The target is a YggU family protein from a Candidatus Woesearchaeota archaeon.

Target sequence: MIKIQVKPNAKRSEILEESCDFLKIALAAPAHEGKANSELIRFLKKERGWRIDIVKGKTSKTKLVDIKHD

Starting antibody Fv, with residues numbered sequentially along each chain: VH: EVQLQESGPSLVKPSQTLSLTCSVTGDSSSGSYRNWIRKFPGNKLEYMGYIKTPEYIIYNPSLESRISITRDTSKNQYYLQLNSVTTEDTATYFCARSYLGVYLDYWGQGTTLTVSS VL: QAVVTQESALTTSPGETVTLTCRSSTGAVTTSNYANWVQEKPDHLFTGLIGGTSNRFPGVPARFSGSLIGDKAALTITGAQTEDEAIYFCALWYNKVFVFGGGTKLTVL

Predicted structure:
Amino acid sequence: MIKIQVKPNAKRSEILEESCDFLKIALAAPAHEGKANSELIRFLKKERGWRIDIVKGKTSKTKLVDIKHD
Amino acid sequence: EVQLQESGPSLVKPSQTLSLTCSVTGDSSSGSYRNWIRKFPGNKLEYMGYIKTPEYIIYNPSLESRISITRDTSKNQYYLQLNSVTTEDTATYFCARSYLGVYLDYWGQGTTLTVSS
Amino acid sequence: QAVVTQESALTTSPGETVTLTCRSSTGAVTTSNYANWVQEKPDHLFTGLIGGTSNRFPGVPARFSGSLIGDKAALTITGAQTEDEAIYFCALWYNKVFVFGGGTKLTVL
């Protein structure tokens, strides 16, 4: 399980901070209507090859995610 | 405990394809990446590339025209192919696990491969 | 391509503190380079020590620590032991791949 703090409405999506159990990520998407969540999923798949489940915090800036097994 | 074991031939002729297998045991982490690294005579290490999923593979640009990394999830194995080898590809080849791609924590024993006529 | 530079050899004594360094040709080493330190003992026995600059892997003795010092990544062995005689490689992350340094041969006399 990894904790992710998102910053929506960014100019581009990028990882701002990282440790073994935490990421801070800027997202080029609005915060509403699940758009930030869809961008987070797309970004981590493209950037890291991660397929994620958002376990907690679907409507929060602080999310708990799990990386699906390959 | 994560364990990695390389297997394959110890001798390959120039112009042939090098093929190696890494067998992985004890790794239940969904954050694991599967890496190939080689050590040349003279103690130089080269990071060759990694595979995260069958569709997410990154190669060192220096090898991109010749390298292929694949995996078989059902066998807990991943593979290295290196085409058109020369004597300069003589090295000890290691498979290695990295957690989240950036924590190189477990290494195999290595297998020495010689390219010679 | 980036070049990663390490001291070729260092000598220390049991009980001494020694620091190995890892320099990037592209500029200052930062946490975004995710510095890793790997120990090689005979025969080709590679052991990961530290990743992400300072994260000690499980089972690695507490005398090993990682940090950034000035523009470089550093591995510090506080109270070196004779079994620490080995070759130490650093690896720095650049755009989805690691680049290894040339390795430092540490002699403990």

All structures and binding effects described here come from computer modelling, and none has been measured.

The first candidate, heavy-chain Y99H/L100I, ranks far worse than the starting design, which serves as the parent sequence. Both positions lie in CDR-H3. In the parent, Y99 only grazes target C20, while L100 rests against target I2, C20 and W50, a largely nonpolar patch. The candidate has no reliably predicted pose, so its own contacts cannot be read. Isoleucine is as hydrophobic as leucine but branches closer to the backbone, and histidine is smaller and more polar than tyrosine. Either could disturb the fit of the loop, and because they arrive together, neither can be singled out.

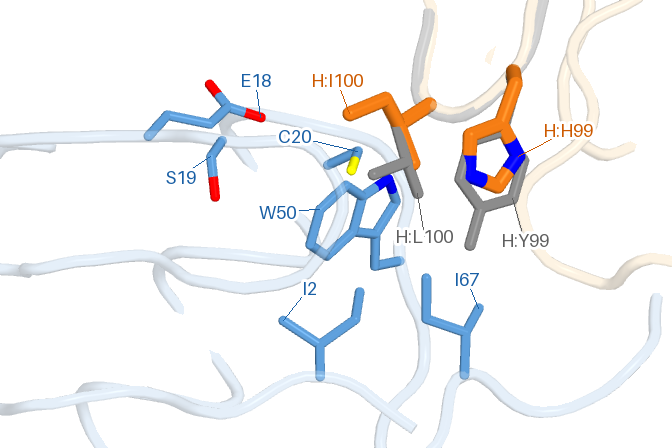
Heavy-chain Y99H/L100I laid onto the parent's pose near target I2, E18, C20 and W50, with old side chains in gray, new ones in orange and target residues in blue. These views use one predicted model apiece and draw its polar contacts as dashes; the text counts only contacts that most of the models share.

Heavy-chain L100D is expected to be a much weaker binder than the parent sequence. The leucine's packing against target I2, C20 and W50 gives way to a model with no dependable placement of the antibody. Aspartate is short and negatively charged. It probably covers this patch poorly, and it would bring its charge close to another acidic side chain, target E18.

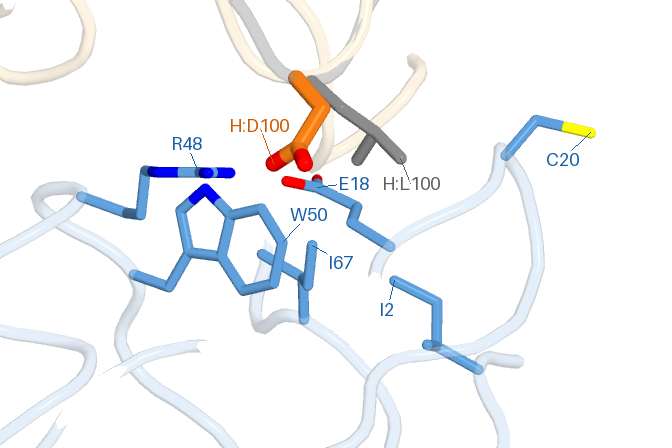
Heavy-chain L100D laid onto the parent's pose, with target I2, E18, C20, R48 and W50.

With heavy-chain Y99W, the candidate ranks worse. The tyrosine makes only glancing contact with target C20, and with tryptophan the binding mode becomes uncertain. So small a contact does little to explain the result. One possibility is that the tyrosine helps shape CDR-H3 in a way that a different ring cannot.

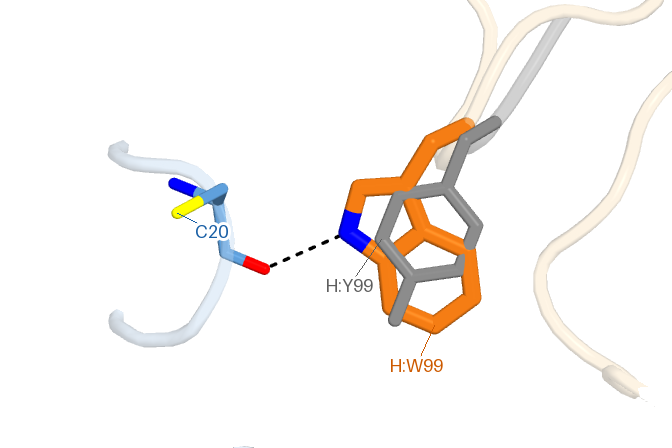
Heavy-chain Y99W beside target C20.

Heavy-chain S30M, in CDR-H1, also ranks worse than the parent sequence. The serine hydrogen bonds to the backbone of target I67 and lies against I67 and H69, near the target's C-terminus. Methionine yields no trustworthy pose. It has no hydroxyl to offer the backbone, and its longer side chain may be hard to accommodate where the two proteins approach so closely.

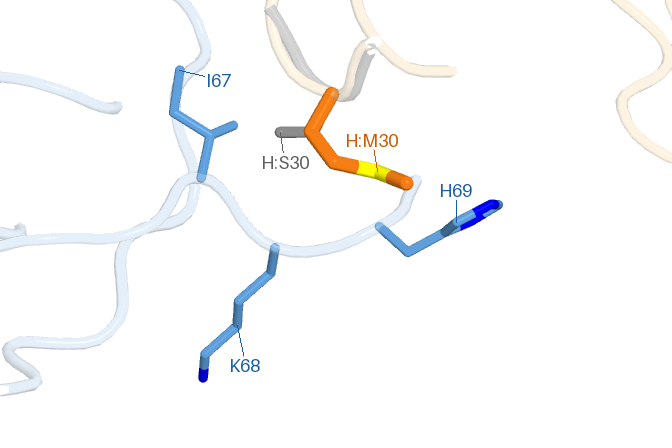
Heavy-chain S30M with target I67, K68 and H69.

A much weaker binder is expected from heavy-chain Y56V, in CDR-H2. The tyrosine sits at the end of a target helix, where it hydrogen bonds to the backbone of K46 and E47 and lies across R48 and G49. Backbone carbonyls at the C-terminal end of a helix lack their usual partners, which makes them good acceptors for a hydroxyl. Valine has neither the reach nor the polar tip, which likely explains why the model finds no convincing pose.

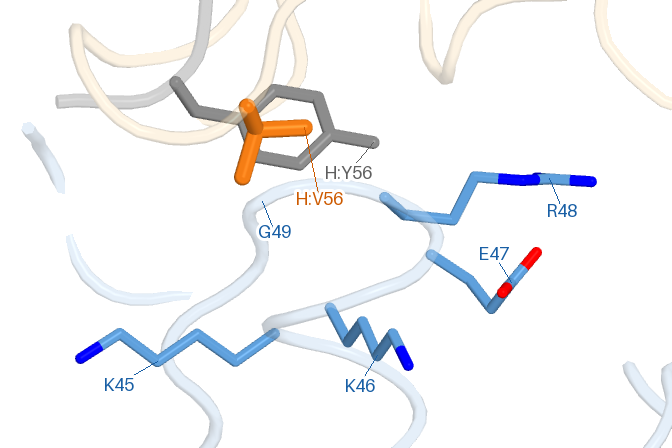
Heavy-chain Y56V with target residues K45 through G49.

The candidate with heavy-chain S30Y ranks far worse. Tyrosine, like the serine that bonds to the backbone of target I67, carries a hydroxyl, yet the complex is no longer predicted with confidence. That hydroxyl sits at the far end of a bulky ring, well beyond where serine holds it. Together with the methionine result, this suggests that the space beside target I67 and H69 suits a small polar residue.

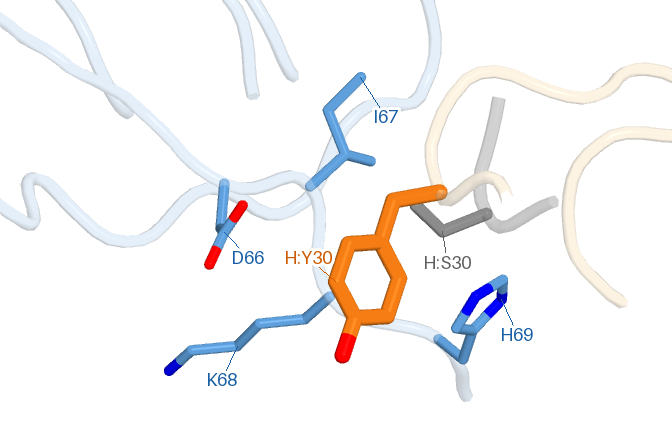
Heavy-chain S30Y with target D66, I67, K68 and H69.

Heavy-chain Y56S likewise ranks far worse than the parent sequence. The tyrosine's bonds to target K46 and E47 and its packing on R48 and G49 have no clear replacement, since the pose is unresolved. Serine is probably too short to deliver its hydroxyl to the helix end, and it offers little surface for packing. Keeping a functional group is of little use if the side chain cannot put it in the same place.

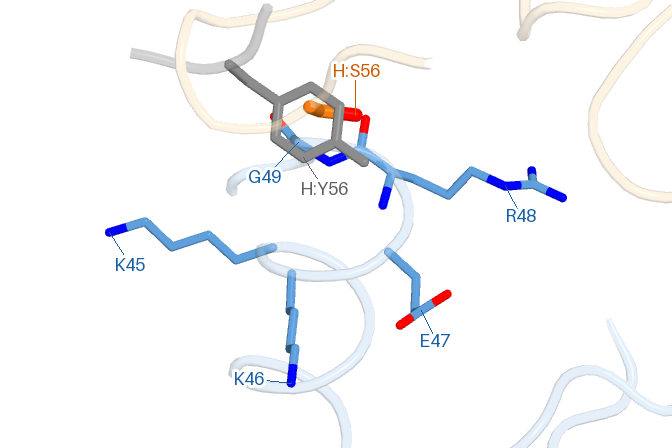
Heavy-chain Y56S with target residues K45 through G49.

Heavy-chain T53N, in CDR-H2, is expected to be a stronger binder. The threonine merely brushes target G49 and D70. Asparagine hydrogen bonds to both the backbone of G49 and to D70, and it also packs against D70. Its amide reaches a little farther than the threonine hydroxyl and can engage more than one partner, which seems to suit the gap between these residues. There is a price, as heavy-chain Y56 loses its bond to the backbone of target K46, and heavy-chain R71, in the framework, loses its salt bridge with target D70. The new contacts apparently outweigh these losses, and T53N enters the parent sequence.

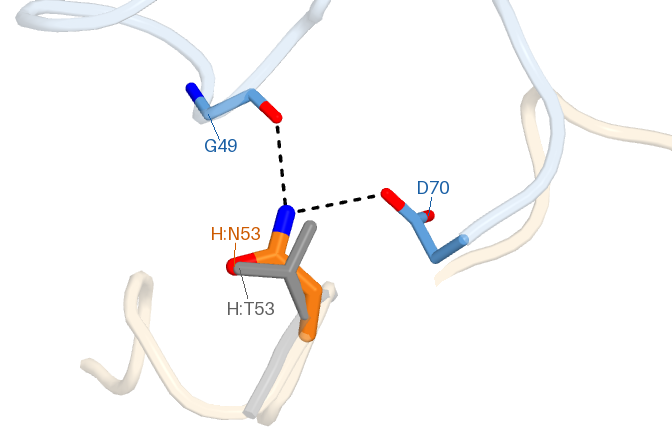
Heavy-chain T53N with target G49 and D70.

Heavy-chain Y56F ranks worse than this updated parent. Phenylalanine preserves the ring's packing against target E47, R48 and G49, but it cannot make the hydrogen bond to the backbone of E47. Light-chain K96 also loses its contact with target E47. This change removes only the hydroxyl, so it is a fairly clean test of that group. The decline is milder than with valine or serine, although those were made on an earlier parent, and a reasonable inference is that both ring and hydroxyl contribute.

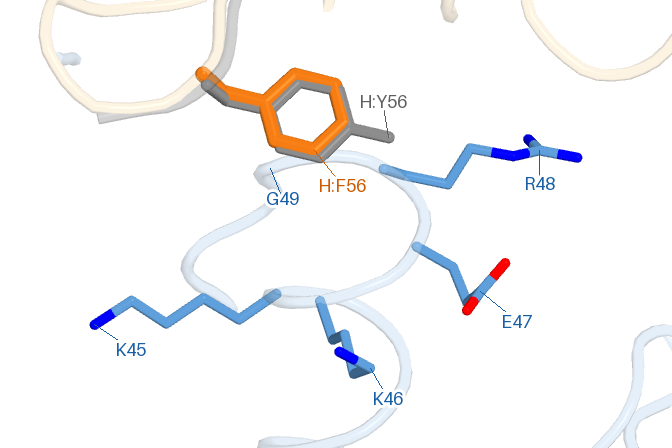
Heavy-chain Y56F with target residues K45 through G49.

Light-chain N55Q, in CDR-L2, ranks about the same as the parent sequence. The asparagine has no consistent contact with the target, and the slightly longer glutamine just skims target S19 and C20. Such a marginal touch appears to add nothing, and the parent keeps its asparagine.

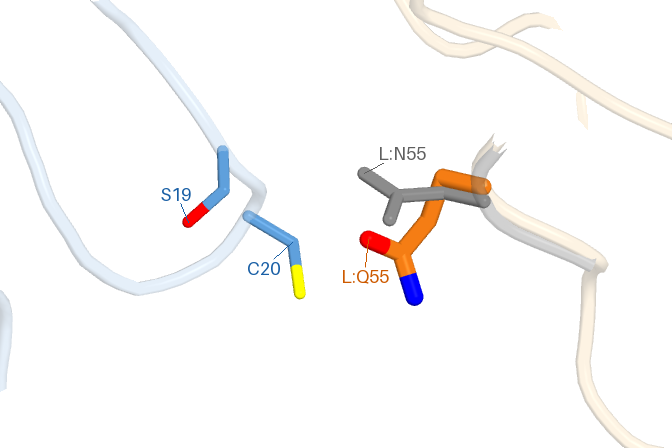
Light-chain N55Q with target S19 and C20.

The candidate carrying heavy-chain L100K ranks better. Leucine packs against target I2, C20 and W50, and its own backbone hydrogen bonds to R48. Lysine keeps that backbone bond and the contact with W50, while the rest of its packing shifts to E18. It also forms a salt bridge with target E18 and hydrogen bonds to the backbone of S19 and C20. Meanwhile, heavy-chain Y103 gives up its own bond to the backbone of target C20.

Lysine seems to fit because its hydrocarbon stem can lie along the nonpolar surface while its charged tip reaches an acid and backbone carbonyls. Aspartate, with its short stem and opposite charge, offers neither feature. L100K joins T53N in the parent sequence.

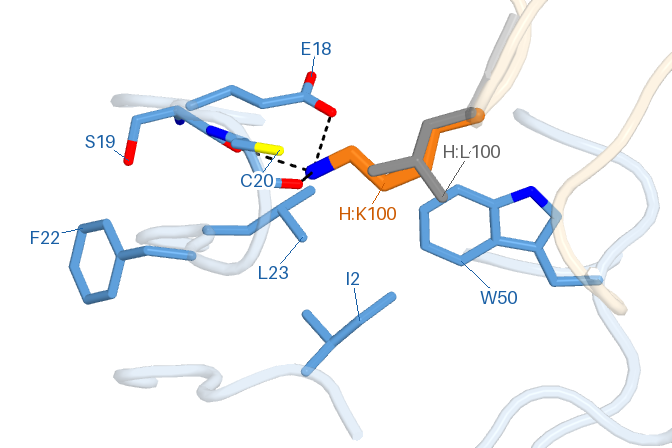
Heavy-chain L100K with target I2, E18, S19, C20 and W50.

Heavy-chain S29Y, in CDR-H1, is expected to be a weaker binder. Serine and tyrosine alike make only fleeting contact with target H69, so the added ring gains no useful surface. The contacts do not explain the decline, though a bulky residue here might unsettle the loop that carries heavy-chain S30.

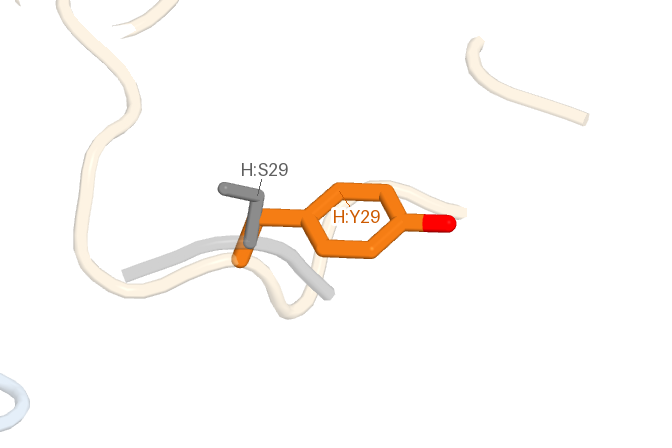
Heavy-chain S29Y, with no target residue near enough to be drawn.

Heavy-chain Y103G ranks far worse than the parent sequence. This CDR-H3 tyrosine now hydrogen bonds to the backbone of target S19 and rests on C20. Glycine makes no lasting contact, and the antibody is modelled in a different pose. Removing the side chain takes away a packing surface and makes the loop more flexible, and either effect could undermine the original arrangement.

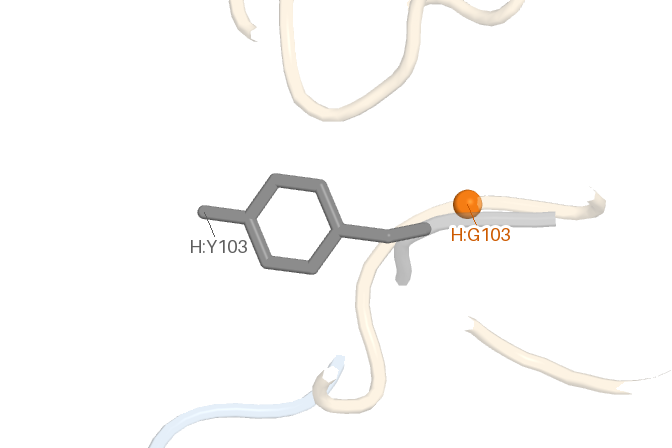
Heavy-chain Y103G with the parent laid onto the candidate's pose, and no target residue near enough to be drawn.

Light-chain Y34W, in CDR-L1, is expected to be a much weaker binder. The tyrosine hydrogen bonds to target E18 and R48 and packs against E18. Tryptophan retains the contacts with E18 but loses the bond to R48, consistent with an indole NH that can only donate, whereas a hydroxyl can also accept. The effect spreads to heavy-chain K100, which gains packing on target I2 but loses its salt bridge and packing with E18 and its bond to the backbone of S19. The larger ring probably disrupts a polar network that the two chains share around E18.

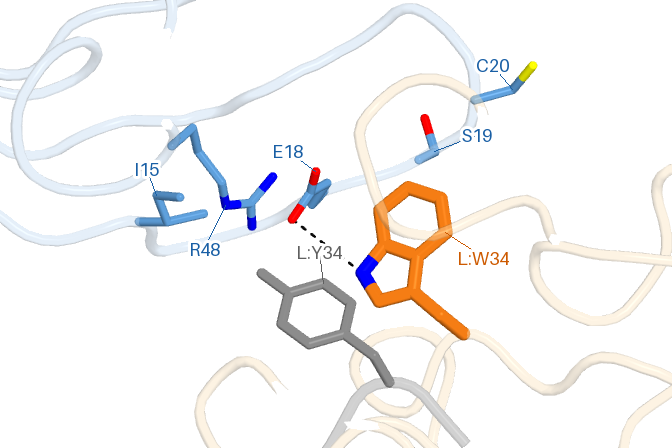
Light-chain Y34W with target I15, E18, S19, C20 and R48.

Heavy-chain Y103F/light-chain V97L ranks better. Phenylalanine forgoes the tyrosine's hydrogen bond to the backbone of target S19, but its ring packs across E18, S19 and C20, where the tyrosine packed only on C20. Light-chain N55 also settles against target S19. Light-chain position 97, in CDR-L3, has no steady contact with the target as either valine or leucine. The broader ring packing is a plausible source of the gain, but neither change is tested alone, and an indirect effect of the leucine remains possible. Both are carried into the parent sequence.

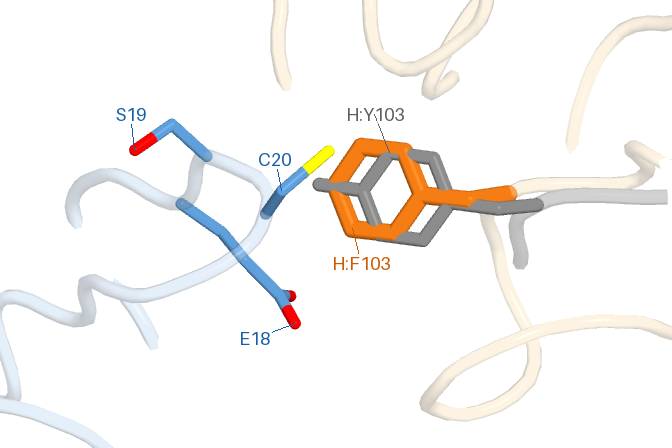
Heavy-chain Y103F with target E18, S19 and C20.

With heavy-chain Y33R, the candidate ranks far worse. This CDR-H1 tyrosine hydrogen bonds to the backbone of target R48 and to W50, and with arginine no reliable pose emerges. Arginine can donate hydrogen bonds, but it is flexible and would place a positive charge near target R48. It probably cannot reproduce the geometry of a hydroxyl held on a rigid ring. The parent keeps Y33.

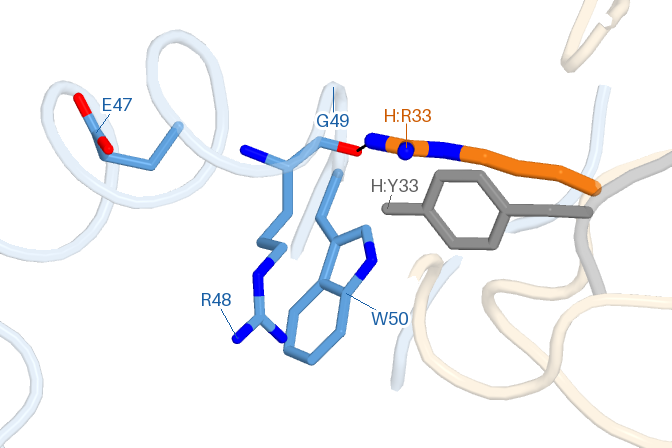
Heavy-chain Y33R with target E47, R48, G49 and W50.

The best design overall combines heavy-chain T53N/L100K/Y103F with light-chain V97L. It ranks far better than the starting design, and its interface is predicted with confidence.

Final sequence: VH: EVQLQESGPSLVKPSQTLSLTCSVTGDSSSGSYRNWIRKFPGNKLEYMGYIKNPEYIIYNPSLESRISITRDTSKNQYYLQLNSVTTEDTATYFCARSYKGVFLDYWGQGTTLTVSS VL: QAVVTQESALTTSPGETVTLTCRSSTGAVTTSNYANWVQEKPDHLFTGLIGGTSNRFPGVPARFSGSLIGDKAALTITGAQTEDEAIYFCALWYNKLFVFGGGTKLTVL

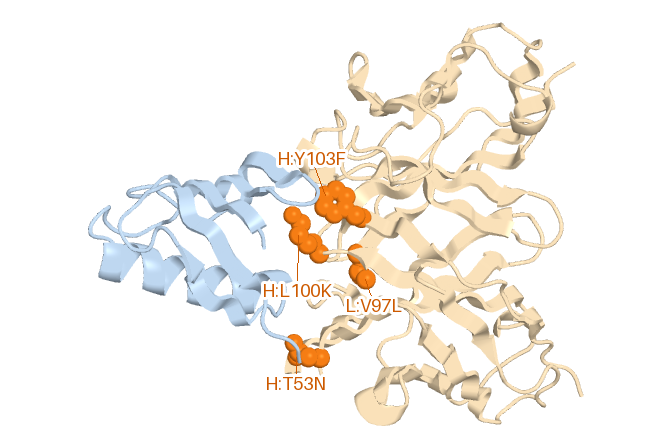
The whole final complex, with the target in pale blue, the antibody in pale orange and the side chains that differ from the start as orange spheres.

The predictions favor a binder that engages three neighbouring parts of this target. Around target E18, S19 and C20, they favor a long, positively charged residue at heavy-chain 100, which pairs with E18, bonds to the exposed backbone and, in the final model, also packs on I2, C20 and W50. An aromatic ring at heavy-chain 103, which need not carry a hydroxyl, and tyrosines at heavy-chain 99 and light-chain 34 complete this region.

Along target K46 to W50, the models favor tyrosines at heavy-chain 33 and 56, whose rings hold hydroxyls within reach of the target backbone. Heavy-chain V102 packs on target R48, and light-chain K96 contacts K46 and E47, though neither is varied here. At the target's C-terminus, they favor a small serine at heavy-chain 30 against I67 and H69, and an asparagine at heavy-chain 53 linking G49 to D70, alongside the salt bridge from heavy-chain K52 to D70.

The predictions disfavor an acid at heavy-chain 100, bulky residues at heavy-chain 29 or 30, and tryptophan at heavy-chain 99 or light-chain 34. They also argue against arginine at heavy-chain 33, removing the side chain at heavy-chain 103, and giving up either the ring or the hydroxyl at heavy-chain 56.